The starting design is an 86-residue helical minibinder set against the bacterial bifunctional 3-hydroxydecanoyl-ACP dehydratase/trans-2-decenoyl-ACP isomerase, an enzyme of fatty acid synthesis. Its second helix lies across a group of the target's strands, while its third runs alongside a loop near the end of the target chain. Every structure and outcome described here comes from a computer model's prediction of the interface, not from an experiment.

The target sequence: MKYSDFLKTDRFSLEELLAFSYGHLVDDPPNYFDARLPAPPFLMVDRILSITHTGKRGSVIAEQGVKVDAWFFQCHMPGDPVQPGCLCVDAIWQIVGFYCVWRGARGSGRALGCEEVSFNGQIRPYNKIVRYEVDVKRYAELKESGSSLAIADGRVFVDDELIMTIKNARTGVFKGIVYPDYPRQSPNSKGGMIKRDYE

The starting binder: SREKRRRYMALARRYIRRLGRLQRQIRRLLRRVRESGRPMTPKQARKLVRLYREFDRVWGELLFEAFENQDKDLVEDLIELFFNRF

Modelled complex:
């Protein structure tokens, strides 16, 4: 699809999200269109049912089908198959990161933490569908670079039962992230830096 | 507005100073544990958790304020700090 259409699209199919994960959804990407969704098997979203915004607030509804042969049921845990709660947490960060790119953000994505996470149920192989409801409460962008920051609350449902909430998940998309020593080990195992070459 | 910019600059200076103080306290605590050659005590662990939580709270609020005020340099400084906190 064209980038101009991507920005106006209000839902995404599995095929479209897979294409995005591999960098093939947008035919005419702008500069620094670098952020990606994870690819399978770490992609935790099959489709976006709705994605909208009004001013600095937004809303995303997404879902994933539960499959009895999902990789995590094979190993988490032997004799007690349950989807790890941390994968739902990451699904929220995946969705919020995608929201930033859909809003026009440029650069690479980073999960920046969250406040409270509460778990009140389990996802088991006999379940059918996981639904994510994401309320983007704050959204900000740097006009000069296209770097962006989103803060969202999330709710996770399995077969319409609320099983997880997350408060103030933070995800940003930042232009200029570099790891100058990668793939070599950094002397202090420290992270990256921001390349500031547009003075 | 001039008043909005003045309020932002004052808030930013205050928060930057707070982050610097928290970072020094965390580094000092970690250095003492490392130099002792012993595992961290429960009291040291509780103090470290309190300092980390406050650092994250102040860092997150300042990051959003920097975005809201188009302070690109501070945003980039804060992200580099996130990569290299302690």
């Amino acid at each position: 699809m064209k980038y101009s259409d991507f920005l106006k699209t209000d839902r995404f199919s599995l095929e479209e999200l897979l294409a995005f994960s591999y960098g093939h959804l947008v035919d005419d990407p702008p500069n620094y269109f670098d952020a990606r969704l994870p690819a399978p098997p770490f992609l935790m979203v099959d489709r976006i049912l709705s994605i909208t915004h009004t001013g600095k607030r937004g809303s995303v509804i997404a879902e994933q089908g539960v499959k009895v042969d999902a990789w995590f049921f094979q190993c988490h845990m032997p004799g007690d198959p349950v989807q790890p709660g941390c994968l739902c947490v990451d699904a929220i960060w995946q969705i919020v990161g995608f929201y930033c790119v859909w809003r026009g953000a440029r650069g690479s994505g980073r999960a920046l933490g969250c406040e409270e996470v509460s778990f009140n149920g389990q996802i088991r192989p006999y379940n059918k569908i996981v639904r994510y409801e994401v309320d983007v409460k704050r959204y900000a962008e740097l006009k000069e670079s296209g770097s962006s920051l989103a803060i969202a609350d999330g709710r996770v449902f399995v077969d319409d039962e609320l099983i997880m909430t997350i408060k103030n998940a933070r995800t940003g998309v930042f232009k200029g992230i570099v790891y100058p020593d990668y793939p070599r080990q950094s002397p202090n195992s420290k992270g990256g830096m921001i390349k500031r070459d547009y003075e | 507005s001039r008043e909005k910019r003045r309020r932002y600059m004052a808030l930013a200076r205050r928060y930057i100073r707070r982050l610097g103080r928290l970072q020094r306290q965390i580094r000092r605590l970690l250095r003492r544990v490392r130099e002792s050659g012993r595992p961290m005590t429960p009291k040291q662990a509780r103090k470290l958790v309190r300092l980390y939580r406050e650092f994250d709270r102040v860092w997150g609020e300042l990051l959003f304020e920097a975005f809201e005020n188009q302070d690109k340099d501070l945003v980039e400084d804060l992200i580099e700090l996130f990569f290299n906190r302690f």

On the second helix, the binder's W59, L63, F64 and F67 cover a surface that includes the target's L112, A140, L142 and L149. On the third, I79 and F83 rest against the target's F174, I177 and I194. Acidic binder side chains form salt bridges with the target's K56, R170 and R196. This design is the first reference, and each variant is built on the current reference and compared with it.

What does G60T do in the binder's second helix? The glycine, having no side chain, only grazes the target's R170. The predicted effect is positive, and the variant becomes the reference. Threonine packs against R170, which the binder's W59 stops touching. Farther along, the binder's F64 reaches the target's A150, and E68 gains a salt bridge to the target's R138. A small side chain probably fills a gap that glycine left open, and it may steady the helix too.

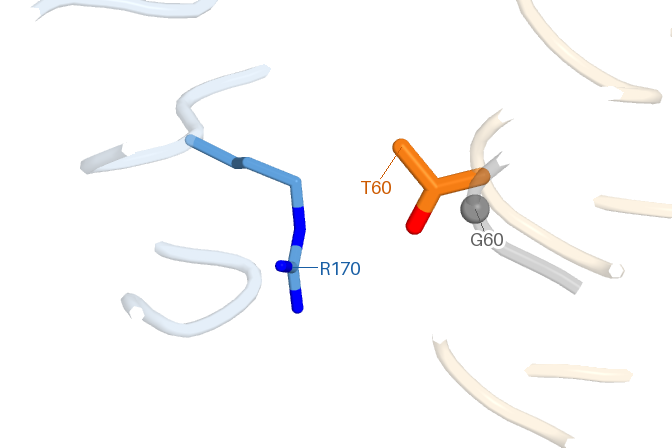
G60T beside the target's R170, with the old residue in gray, the new side chain in orange and the target in blue. Throughout, dashed lines are the polar contacts of just the one model drawn; the text counts only contacts that most of the models share.

How about D73M, in the third helix? The aspartate makes only glancing contact with the target's R196. Predicted binding is essentially unchanged, so the reference stays. Methionine is no more involved with R196 than aspartate was, which suggests that the extra hydrophobic surface finds little to cover.

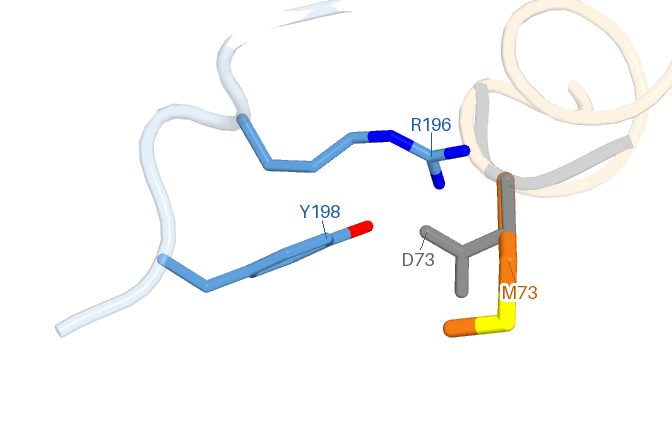
D73M with the target's R196 and Y198.

What happens with F64Q? The binder's phenylalanine lies against the target's R138, A140, L149, A150 and I151. Predicted affinity decreases sharply, and the change is dropped. Glutamine hydrogen-bonds to R138 and still touches I151, but it leaves A140, L149 and A150. The whole binder shifts, and its E76 no longer packs against the target's I194 and R196. A hydrogen bond seems a poor trade for a broad ring on this largely nonpolar patch.

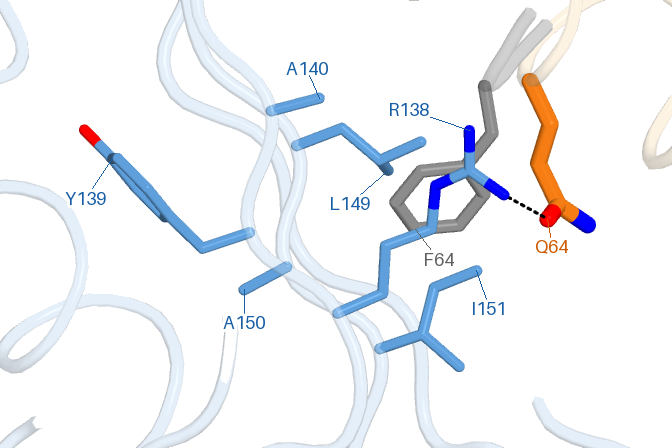
F64Q among the target's R138, Y139, A140, L149, A150 and I151.

And if that change comes with two others, as W59L/F64Q/E76W? In the reference, W59 rests on the target's L112, F64 covers the patch around L149, and E76 touches the target's I194 while forming a salt bridge and a backbone hydrogen bond with R196. The combination is predicted to weaken binding greatly and is set aside. The model cannot place this binder with confidence, so there are no new contacts to interpret. F64Q was very costly alone and could account for the result, leaving the other two changes unjudged.

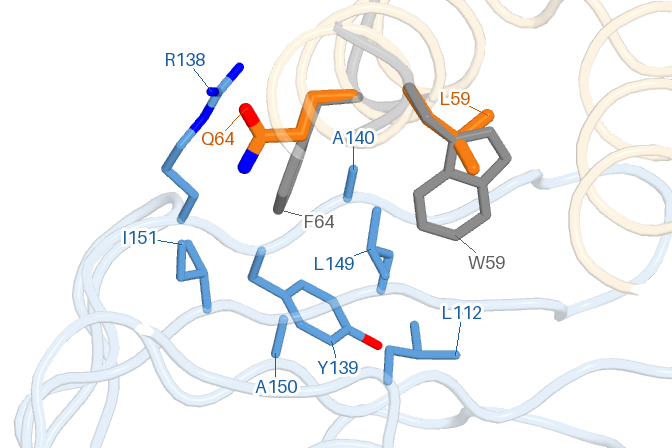
F64Q and W59L, with the variant laid onto the reference pose, beside the target's L112, R138, Y139, A140, L149, A150 and I151.

What about R85L, near the binder's C-terminus? This loop arginine has no consistent contact with the target. The predicted effect is neutral, and the reference is kept. Leucine makes no lasting contact either. Elsewhere, the binder's W59, F64 and F67 lose touch with the target's L112, A150 and F174, respectively, and the contacts do not explain why that costs so little.

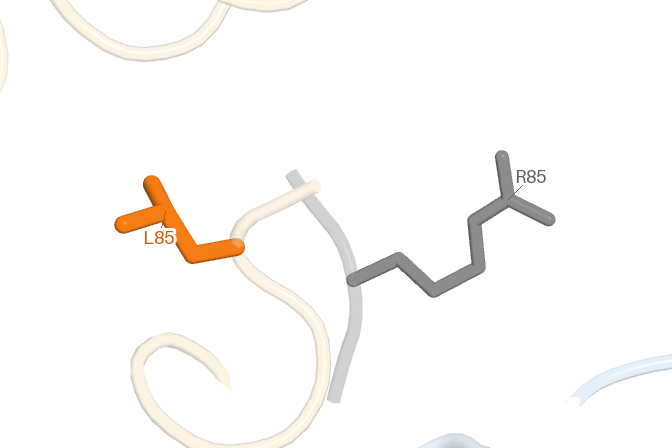
R85L, with the old binder laid onto the new pose and no target residue near enough to draw.

Does reversing a charge with D73R matter? The binder's aspartate, as before, just brushes the target's R196. Predicted affinity holds about level, and the change is not kept. Arginine also makes only marginal contact with R196. With acidic, hydrophobic and basic side chains all faring alike, position 73 probably sits too far toward the solvent to have much say.

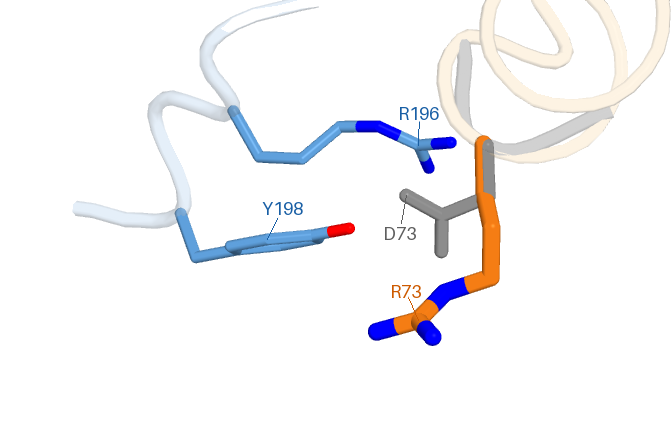
D73R near the target's R196 and Y198.

What comes of adding a hydroxyl with F67Y? The binder's phenylalanine is nestled among the target's A140, E141, L142, S147, S148, L149 and F174. Predicted binding is weaker, so phenylalanine stays. Tyrosine keeps most of these neighbors and hydrogen-bonds to S147 and the backbone of S148, but it loses F174, and the binder's F64 slips off the target's A150. The new bonds may not repay the cost of pulling a hydroxyl out of water and fitting a longer side chain into a snug site.

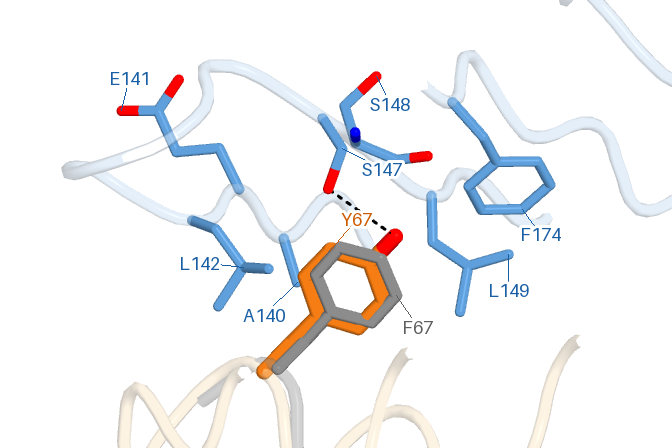
F67Y surrounded by the target's A140, E141, L142, S147, S148, L149 and F174.

How does P39A/F67L/E76A fare? P39 sits in a binder loop without stable target contact, F67 occupies the site just described, and E76 touches the target's I194 and forms a salt bridge with R196. Predicted affinity increases, and all three changes are carried into a new reference. A39 still has no partner on the target. L67 keeps A140, E141, L142, S148 and L149 while giving up S147 and F174, and A76 packs against I194 and R196 without the salt bridge.

Around them, the binder's L63 picks up the target's F174, F64 reaches Y139 and E68 touches A140, while the binder's K72 leaves L142 and E144. Smaller side chains may let the helices settle more comfortably, but no single change can be given the credit.

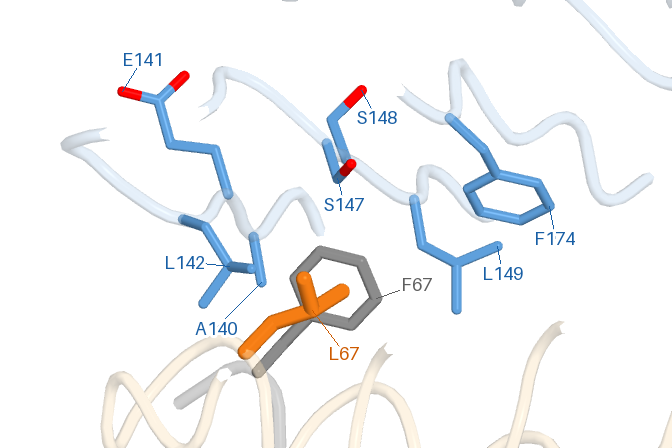
F67L with the target's A140, E141, L142, S147, S148, L149 and F174.

What does E68I do at the end of the second helix? The glutamate forms salt bridges with the target's K56 and R138 and rests against A140. The predicted effect is negative, and the reference stands. Isoleucine cannot pair with either charge and hardly reaches A140. The binder's E65 also loses its salt bridge to R138, and F64 loses the target's A150. This positively charged edge of the site appears to suit an acid better than a hydrocarbon.

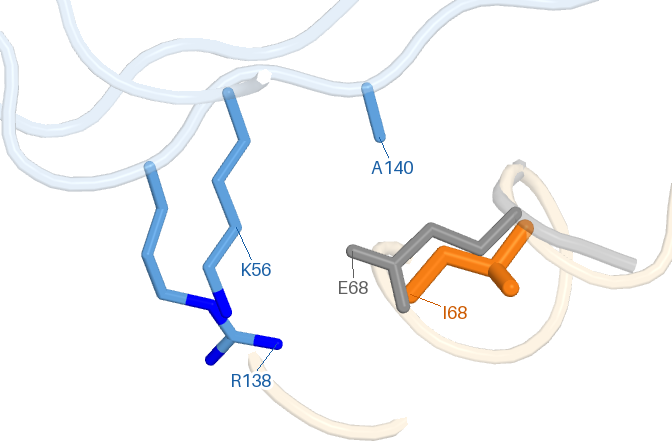
E68I next to the target's K56, R138 and A140.

What about the nearby change E65Q? In the reference, this binder glutamate also pairs with the target's R138. The prediction shows no real difference in binding, and glutamate is retained. Glutamine has only slight contact with R138. The binder's E61 and E68 engage the same arginine, which may be why this salt bridge can be spared.

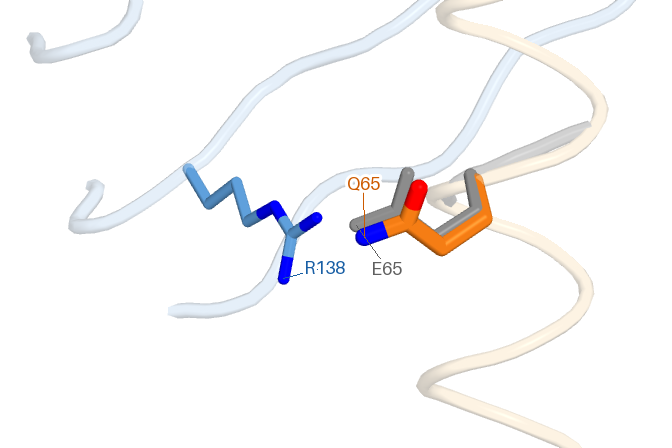
E65Q beside the target's R138.

What is the effect of E61V/L67H/E68D? The binder's E61 pairs with the target's R138, L67 sits between the target's L142 and L149, and E68 bridges to K56 and R138 while touching A140. Predicted binding is far weaker, and none of the changes is kept. V61 has no lasting target contact. H67 hydrogen-bonds to S147 but loses S148 and L149, while D68 keeps its salt bridges but leaves A140. The binder's L63 and F64 also lose the target's F174 and Y139, respectively. As with tyrosine, a polar group at 67 may be unwelcome, though the three changes cannot be separated.

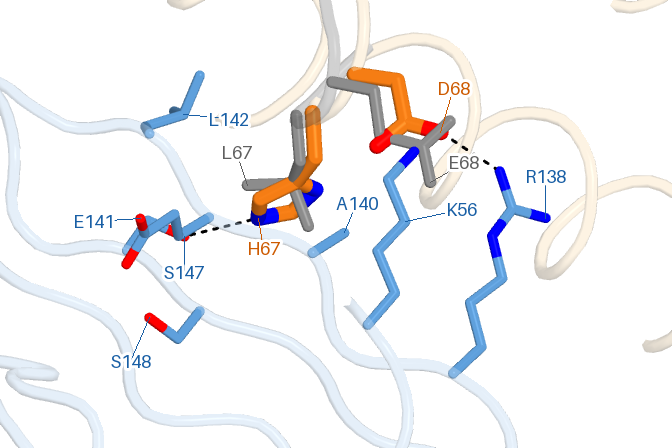
L67H and E68D with the target's K56, R138, A140, E141, L142, S147 and S148.

With the target's R138 so close, what does F64D do? The binder's ring now spans the target's R138, Y139, A140, L149, A150 and I151. Predicted affinity falls steeply, and the variant is discarded. No reliable binding arrangement emerges from the model. Aspartate is short and costly to strip of water, so it probably cannot cover the nonpolar patch, even with a positive charge nearby.

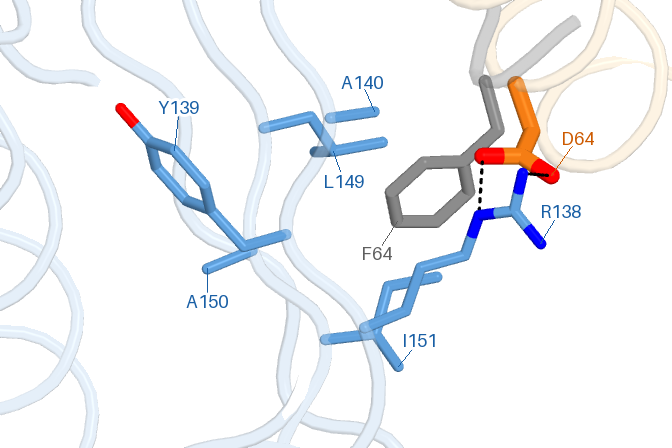
F64D against the target's R138, Y139, A140, L149, A150 and I151.

What if the ring is kept, as in F64Y? The phenylalanine being replaced covers that same patch, from the target's R138 across to I151. The change is predicted to weaken binding, though less severely than aspartate did, and the reference holds. Tyrosine stays on R138, A140 and L149 but loses Y139, A150 and I151. The binder's E65 and E68 also lose their salt bridges to R138. The hydroxyl likely forces the ring into a poorer fit and disturbs the arginine beside it.

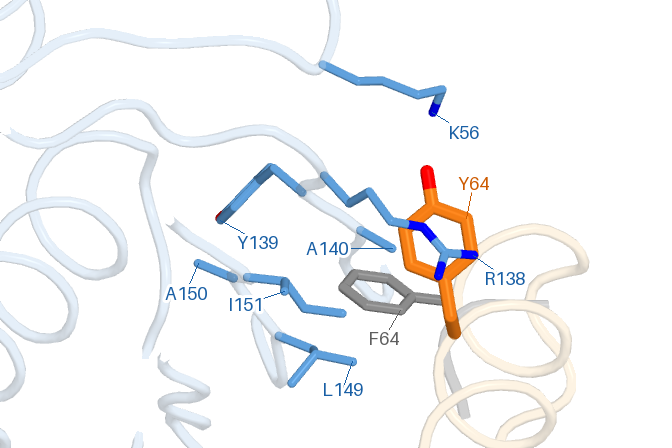
F64Y with the target's K56, R138, Y139, A140, L149, A150 and I151.

How does the third helix respond to K72P/E80D/F82Y? The binder's K72 rests on the target's Y198, and F82 on its L112. E80 packs against the target's M193 and I194, hydrogen-bonds to the I194 backbone and pairs with R196. Predicted binding stays about the same, so the reference does not change. P72 only skims the target's L142. D80 keeps the hydrogen bond and salt bridge but no longer packs on I194, and Y82 adds a hydrogen bond to the backbone of L112. Proline may be tolerated because it falls at the start of the helix, although gains and losses could also be cancelling.

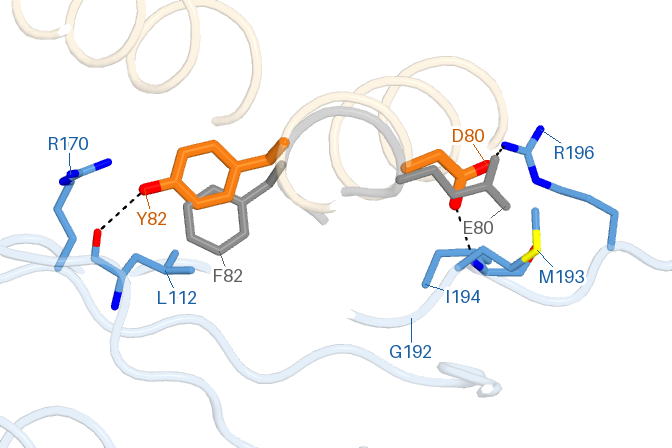
E80D and F82Y with the target's L112, R170, G192, M193, I194 and R196.

And what about R28A/I79V/E80D? R28, in the binder's first helix, has no regular contact with the target. I79 lies against the target's F174 and I194, and E80 engages M193, I194 and R196. The predicted effect is again neutral, and the changes are not adopted. A28 remains out of contact, V79 keeps F174 and I194, and D80 holds the same polar links as glutamate. These shorter side chains seem to preserve the chemistry that counts here.

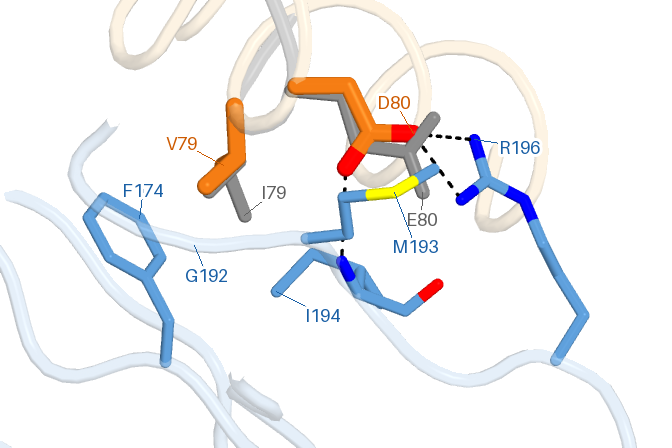
E80D and I79V with the target's F174, G192, M193, I194 and R196.

The best design overall carries P39A/G60T/F67L/E76A. Its interface is modelled with confidence, and its predicted binding is much stronger than that of the starting design.

Its sequence: SREKRRRYMALARRYIRRLGRLQRQIRRLLRRVRESGRAMTPKQARKLVRLYREFDRVWTELLFEALENQDKDLVADLIELFFNRF

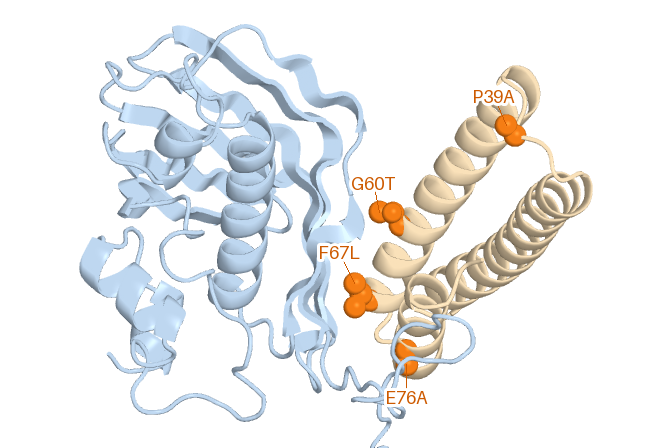
The final complex, with the target in pale blue, the binder in pale orange and the side chains that differ from the start as orange spheres.

For this target, the predictions favor a hydrophobic center with acidic side chains around it. Binder position 64 is the most demanding of those tried: phenylalanine suits the patch around the target's A140, L149 and I151, while tyrosine is predicted to weaken binding and glutamine or aspartate to weaken it greatly. Position 67 favors a nonpolar side chain, with leucine in the best design, and variants that place a hydrogen-bonding ring there fare worse. Threonine is preferred to glycine at 60, facing the target's R170, and an acid is favored at 68, facing its K56 and R138.

On the third helix, the favored design has alanine at 76, a branched hydrophobic residue at 79 against the target's F174 and I194, and an acid at 80 that reaches the target's I194 backbone and R196. Binder positions 65, 73 and 85 look forgiving. The main things the predictions warn against are trading close nonpolar packing at 64 or 67 for polar interactions and giving up the negative charge at 68.